# Designing a minibinder against a putative pre-16S rRNA nuclease

The target is a putative pre-16S rRNA nuclease from Bacillota.

Target sequence: MQRKMGIDYGDKRIGIALTDALCIISSPYEVYQNKGIDDAISHIASLVKEYNVCEIAMGLPVNMDGTEGERAILHREIGEKIAIQTGVKVFYIDERLTSAEAEEILISSGVRREKRKELIDKISAQIILQTHIESKRGL

Starting binder sequence: LMVLARLAFVAMSDSGETFDQRQEALAKDPEKFLNLVIKRAKKKGASKKLIKKFKKEKELYLKMSKKELKEEKKENQ

Predicted complex (target, then binder):
Amino acid sequence: MQRKMGIDYGDKRIGIALTDALCIISSPYEVYQNKGIDDAISHIASLVKEYNVCEIAMGLPVNMDGTEGERAILHREIGEKIAIQTGVKVFYIDERLTSAEAEEILISSGVRREKRKELIDKISAQIILQTHIESKRGL
Amino acid sequence: LMVLARLAFVAMSDSGETFDQRQEALAKDPEKFLNLVIKRAKKKGASKKLIKKFKKEKELYLKMSKKELKEEKKENQ
């Protein structure tokens, strides 16, 4: 049974999401504390092995005008390192609206403001992954 | 399925269940698991509009999961 993984890479925290075993819906898995890129990649590689991940969707922080700045270039570099380490293809997902979408969902679901900050990182990775798997299905 | 995925997480976030436990429950009996999500979402104050949308996505998930299981079985034969 193969799963897909979503990654929201941040300087301090990394949001990680996984699909169900049929790759139909995504669920938040973890918010990992970023201790440096080598540690982060090693952690991600261990999860790829543990959950038999066949594909990774990584958020790409594109500028609002659609151009790729230094952050987006860094994320592509990180994603390439992950692909080399794991042997798994990495797809890049435009995340311009992901943070606002995550907060809107938490507000509409009744989550209190103080808890929303903690959950946004988890939800962001889930949104990235769900967007990816639905785009491949043409939904 | 964005509503389904997000609401399931929010509804189940305080249960103490692990990712693995939720995944096992979903795989064993998806309809039962998704109905539990609906029940807990109602208790947390989810609107009727949101619940109605979730129910539509629940039926879509059940249909897709049956299709995926058929295709997986054919690939393994």

All structures and binding outcomes here are computed predictions, not laboratory measurements.

## Around target R3 and D20

What does S13E/Q23D/E72Y do to the starting binder?

Result: The variant is a better predicted binder and becomes the baseline. In helix 1, E13 reaches target K115 and L119, where serine had no steady partner. In helix 2, D23 turns a hydrogen bond with target R3 into a salt bridge. In helix 4, Y72 rests against target M1. Any of these could contribute.

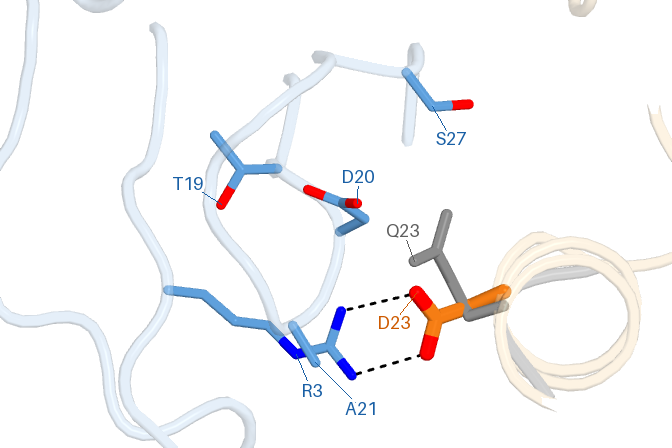
Q23D near target R3 and D20, with the old side chain gray, the new one orange and target residues blue. The close-ups each come from a single predicted structure, whose polar contacts are dashed; the discussion ignores those that don't recur across predictions.

How does D23K/Y61W compare with this baseline?

Result: Predicted binding is far weaker, and the binder cannot be placed reliably. Lysine would face the like charge of target R3. Tryptophan in helix 4 lacks the hydroxyl with which Y61 bonds to target D20, and may crowd target I24 and I25. Either could be responsible.

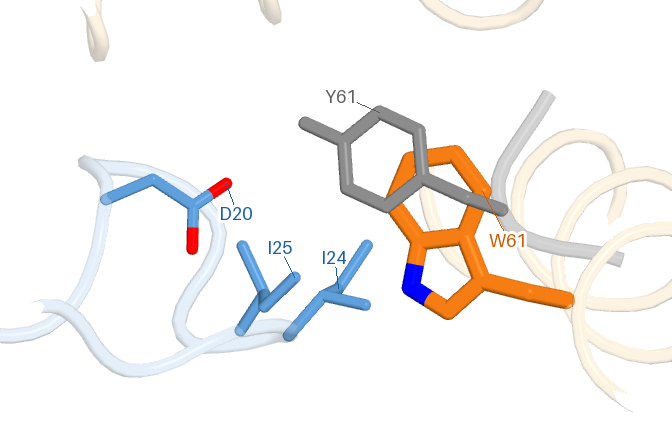
Y61W with target D20, I24 and I25.

## The face of binder helix 1

What follows from A5Q?

Result: Predicted binding is essentially unchanged, so A5 stays. Alanine bonds through its backbone to target Q126, whereas glutamine lies against target I105. Binder F9 leaves target P28 and E13 loses its salt bridge, losses the new contact may offset.

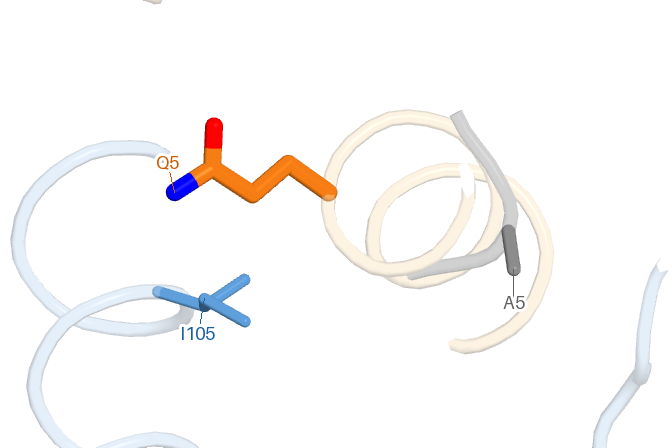
A5Q near target I105, with the old binder laid onto the new pose.

What is the effect of M2E?

Result: Expected affinity is about the same, and M2 is retained. Methionine touches target Q130 and T131. Glutamate keeps Q130 but approaches the like charge of target E101. A new backbone hydrogen bond between binder A46 and target S109 may compensate.

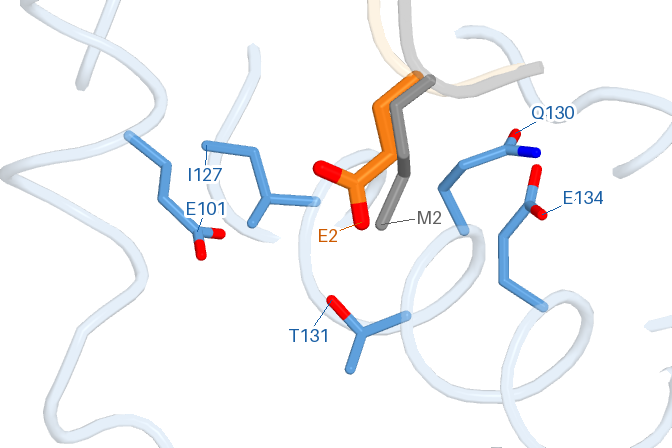
M2E among target E101, Q130 and T131.

How does F9D/L26F fare?

Result: This is a poorer predicted binder and is set aside. The F9 ring lies against target P28, K122 and I123, while aspartate finds no lasting partner, plausibly because a short charged group suits this largely nonpolar patch badly. Position 26, in helix 2, also moves from target I25 to D20 as the binder shifts, so the cause is not isolated.

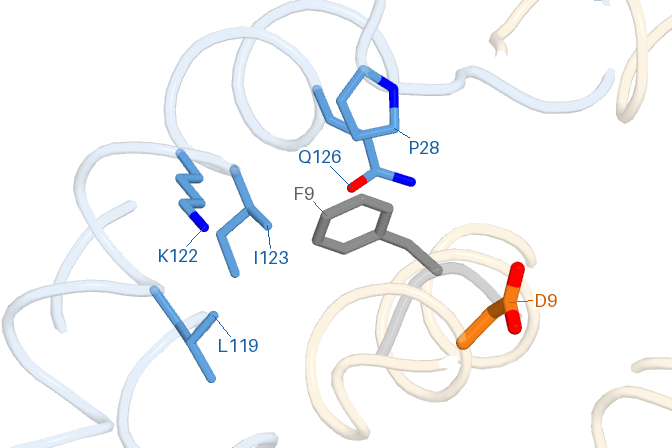
F9D beside target P28, K122 and I123.

## Binder helix 2 and the loops

What happens with L1E/D23Q/L26D?

Result: The substitutions are expected to reduce affinity sharply and are dropped. Binder L1 covers target I24 and I25 and bonds through its backbone to target E134; glutamate only grazes E134. Q23 hydrogen-bonds to target R3 in place of the salt bridge, and D26 leaves target I25 for the acidic D20. The binder repositions, perhaps because both leucines around I25 give way to charges.

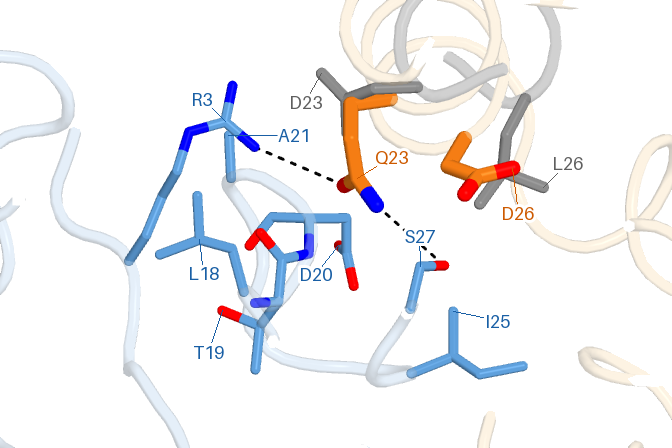
D23Q and L26D near target R3, D20 and I25.

What about E13G/D23V/G45R?

Result: Predicted binding is much weaker, with no trustworthy placement, and the baseline stands. Glycine removes the side chain that meets target K115 and L119 and may loosen helix 1. Valine cannot pair with target R3, and arginine adds bulk to a loop near target S109 and G110. Their separate effects are unknown.

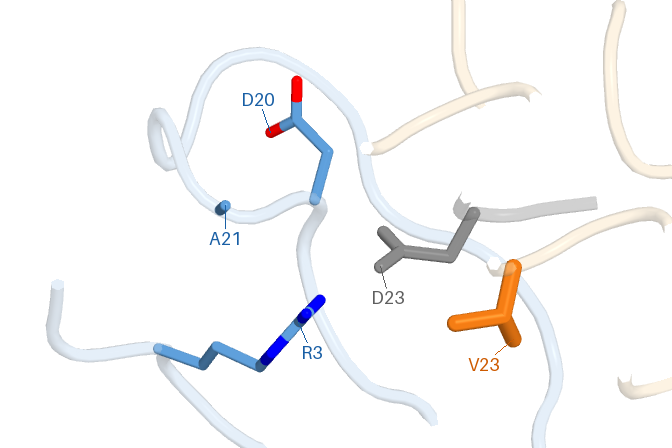
D23V near target R3 and D20, with the variant laid onto the earlier design's pose.

What does E17L/L36E do, in a loop and helix 3?

Result: The pair is expected to enhance affinity and joins the baseline. Neither position touches the target steadily, before or after. Elsewhere, binder A5 gains contact with target Q130 and R6 with target E101, while E13 loses its bridge to target K115. The contacts do not clearly explain the gain.

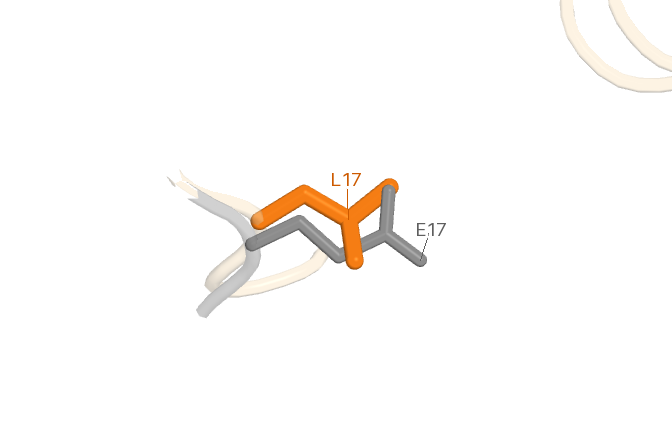
E17L, with no target residue close enough to be drawn.

## Around target I24, I25 and P28

How does L1N/L4M/L7H compare?

Result: Predicted binding is comparable, and the leucines stay. N1 touches target E134 but gives up the backbone bond and target I24, and M4 loses the leucine's contact with target I25. H7 newly meets target I105, and binder R6 forms a salt bridge with E134. Gains and losses may cancel.

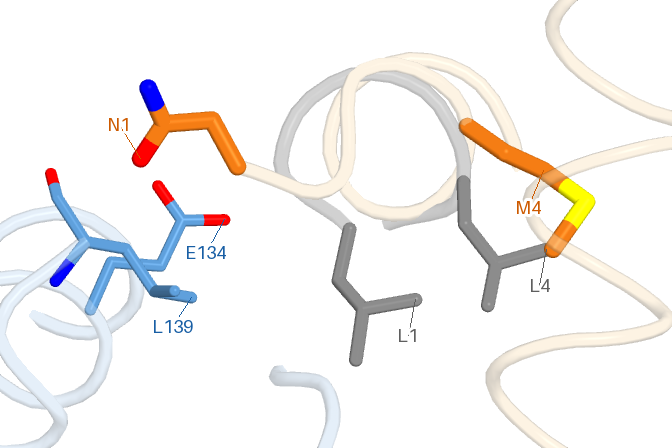
L1N and L4M near target E134 and L139, with the old binder laid onto the new pose.

What comes of A5G/F9H/L50F?

Result: The variant is a far poorer predicted binder and is not kept. Glycine gives up the close contacts of A5 with target I25, Q126 and Q130. The more polar H9 keeps target P28 but loses K122 and I123. In helix 4, F50 meets target S108 and S109 just as leucine does, so the helix 1 substitutions are the likelier causes.

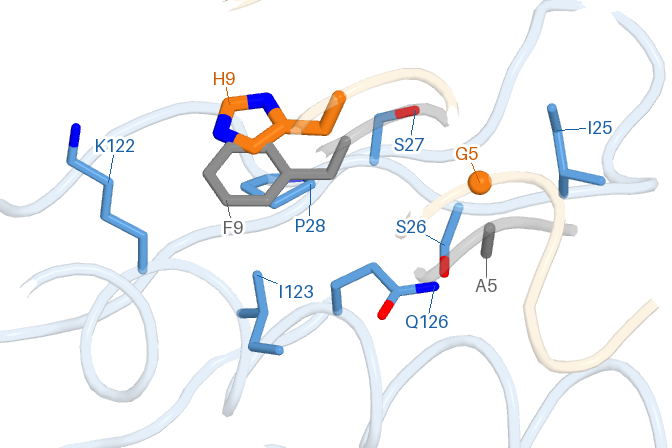
F9H and A5G with target I25, P28, K122, I123 and Q126.

What does Y61N do alone?

Result: Predicted binding is far weaker, so Y61 remains. Tyrosine both hydrogen-bonds to target D20 and covers target I24 and I25. Asparagine does neither, bonding to target R137 instead. This single substitution suggests that the site needs the ring's nonpolar surface, the reach of its hydroxyl, or both.

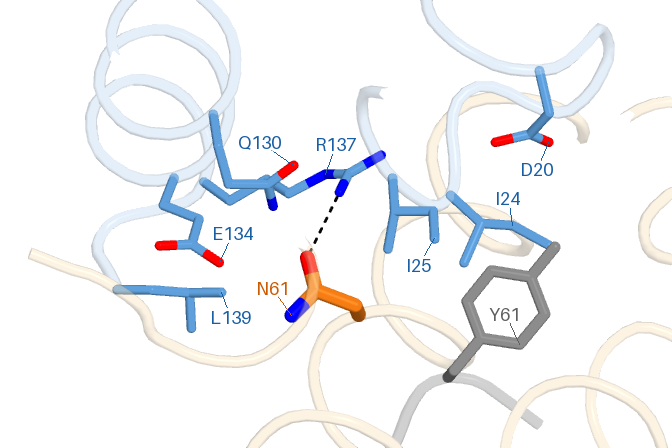
Y61N among target D20, I24, I25 and R137.

And D23Q alone?

Result: Expected affinity hardly moves, and D23 stays. Glutamine replaces the salt bridge to target R3 with a hydrogen bond and also touches target D20. A neutral polar partner seems sufficient, which suggests that the earlier multiple substitutions involving Q23 and D23 owe their outcomes mainly to other positions.

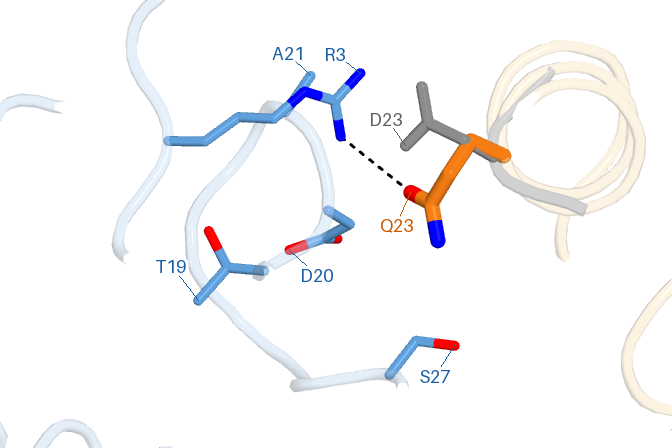
D23Q beside target R3 and D20.

## Facing the target's helices

How does L7R/F9L/E13D fare?

Result: It is expected to reduce affinity greatly and is discarded. R7 gains a hydrogen bond to target S108, but L9 leaves target P28, K122 and I123 for I25 and S27. The shorter D13 keeps a salt bridge to K122 while losing target L119. Binder L50 also leaves target S108 and S109. Poorer seating of helix 1 is a plausible cause.

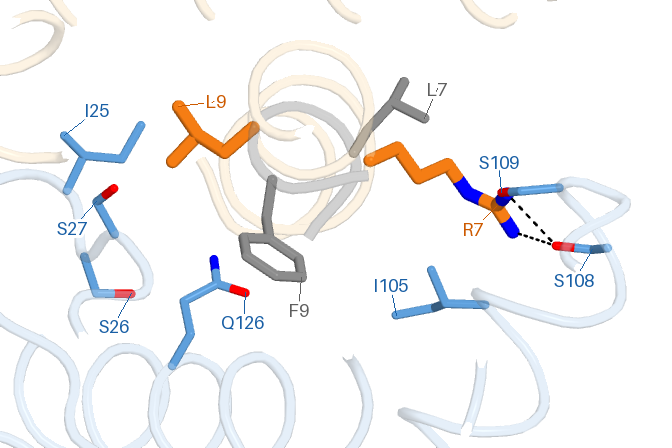
F9L and L7R with target I25, S27, I105 and S108.

What is the effect of R6I?

Result: This is a far better predicted binder and becomes the baseline. Arginine forms a salt bridge with target E101 and lies along target I105 and I127. Isoleucine gives up the bridge and nestles among target A102, I105 and I123. Binder M2 now reaches I105 and I127, and E13 regains target K115. A compact hydrophobic side chain apparently suits this nonpolar groove better than a long charged one.

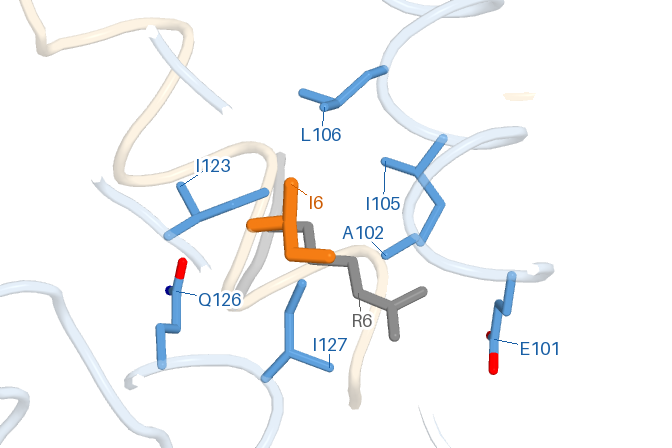
R6I among target E101, A102, I105, I123 and I127.

What happens with L4E/F9L/K44S?

Result: Predicted binding is much weaker, and the baseline holds. E4 largely loses the leucine's contact with target I25. L9 keeps target P28 and I123 but not K122, and neighbouring V10 leaves target L119. Position 44, in helix 3, is peripheral either way. Reduced nonpolar contact may explain the loss, though no substitution is isolated.

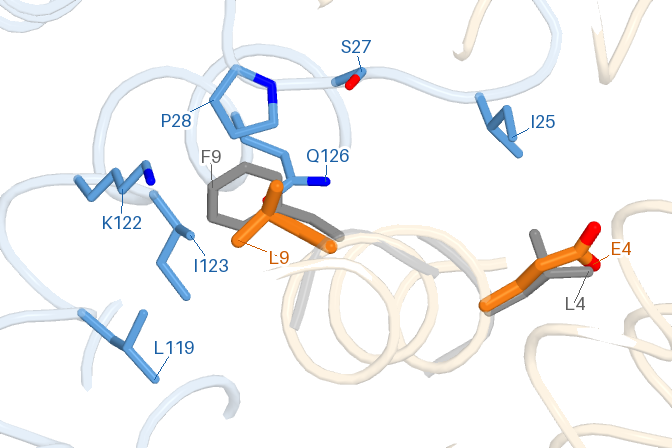
F9L and L4E with target I25, P28, K122 and I123.

## The edges of the interface and binder helix 4

What does E13Y/A46V/S65A change?

Result: Predicted binding is similar, and none is adopted. E13 bridges to target K115 and K122 but sits near the like charge of target E118. Tyrosine lies against both lysines, keeps target L119 and hydrogen-bonds to E118, possibly an even trade. V46 still touches target S109 but loses the backbone bond, while position 65 stays marginal.

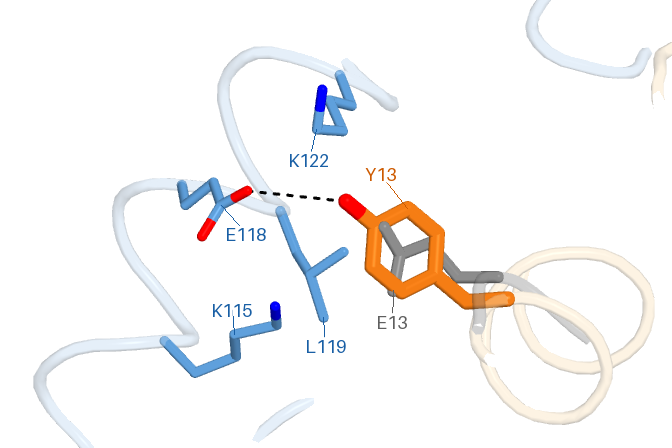
E13Y among target K115, E118, L119 and K122.

How does V10A/G45R/L50K compare?

Result: These substitutions are expected to reduce affinity and are left out. A10 only skims target L119, which valine covers, and R45 adds no firm contact. K50 gains a salt bridge to target E104 and a hydrogen bond to S108, but loses S109. Binder M2 also leaves target I105, and I6 leaves target A102. The new polar bonds seem not to repay the looser fit.

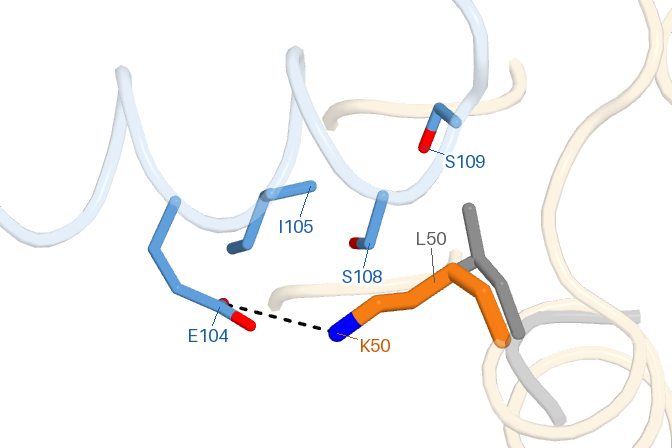
L50K with target E104, S108 and S109.

What follows from F19R/L50V/Y61F?

Result: The variant is a much poorer predicted binder and is not carried forward. In helix 2, F19 spans target L18, S27, Y29 and Y51, whereas arginine keeps only Y29, bonding to its backbone. V50 loses target S109. F61 still covers target I24 and I25 but cannot hydrogen-bond to target D20. Each loss could matter.

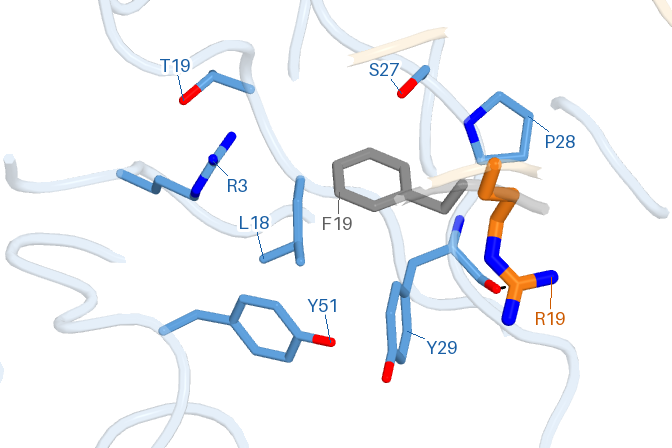
F19R with target L18, S27, Y29 and Y51.

## The whole interface

The best design carries R6I/S13E/E17L/Q23D/L36E/E72Y. It is a far better predicted binder than the start, with a confidently modelled interface.

Final binder sequence: LMVLAILAFVAMEDSGLTFDQRDEALAKDPEKFLNEVIKRAKKKGASKKLIKKFKKEKELYLKMSKKELKEYKKENQ

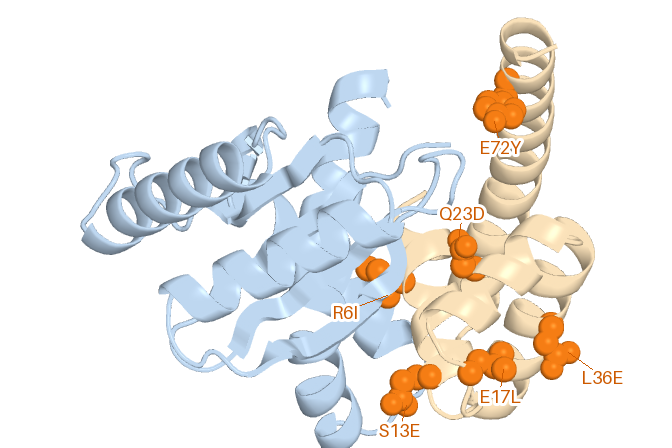
The final complex, with the target pale blue, the binder pale orange and side chains that differ from the start as orange spheres.

The predictions favor a hydrophobic face on binder helix 1. The clearest evidence is for isoleucine at position 6, against target A102, I105 and I123. They also favor F9 against target P28, K122 and I123, with V10 on target L119. Every variant replacing F9 is a poorer predicted binder, although each carries other substitutions.

Across target I24 and I25, the predictions favor tyrosine at binder position 61, which also bonds to target D20. Less direct evidence supports L26 against target I25 and aromatic F19 on the target's strands.

The edges look more tolerant. Binder position 23 accepts aspartate or glutamine opposite target R3, and position 13 appears to accept glutamate or tyrosine near target K115 and K122. The predictions argue against shrinking the aromatic anchors, placing charges on the main nonpolar patches, or pursuing salt bridges at the expense of a close hydrophobic fit.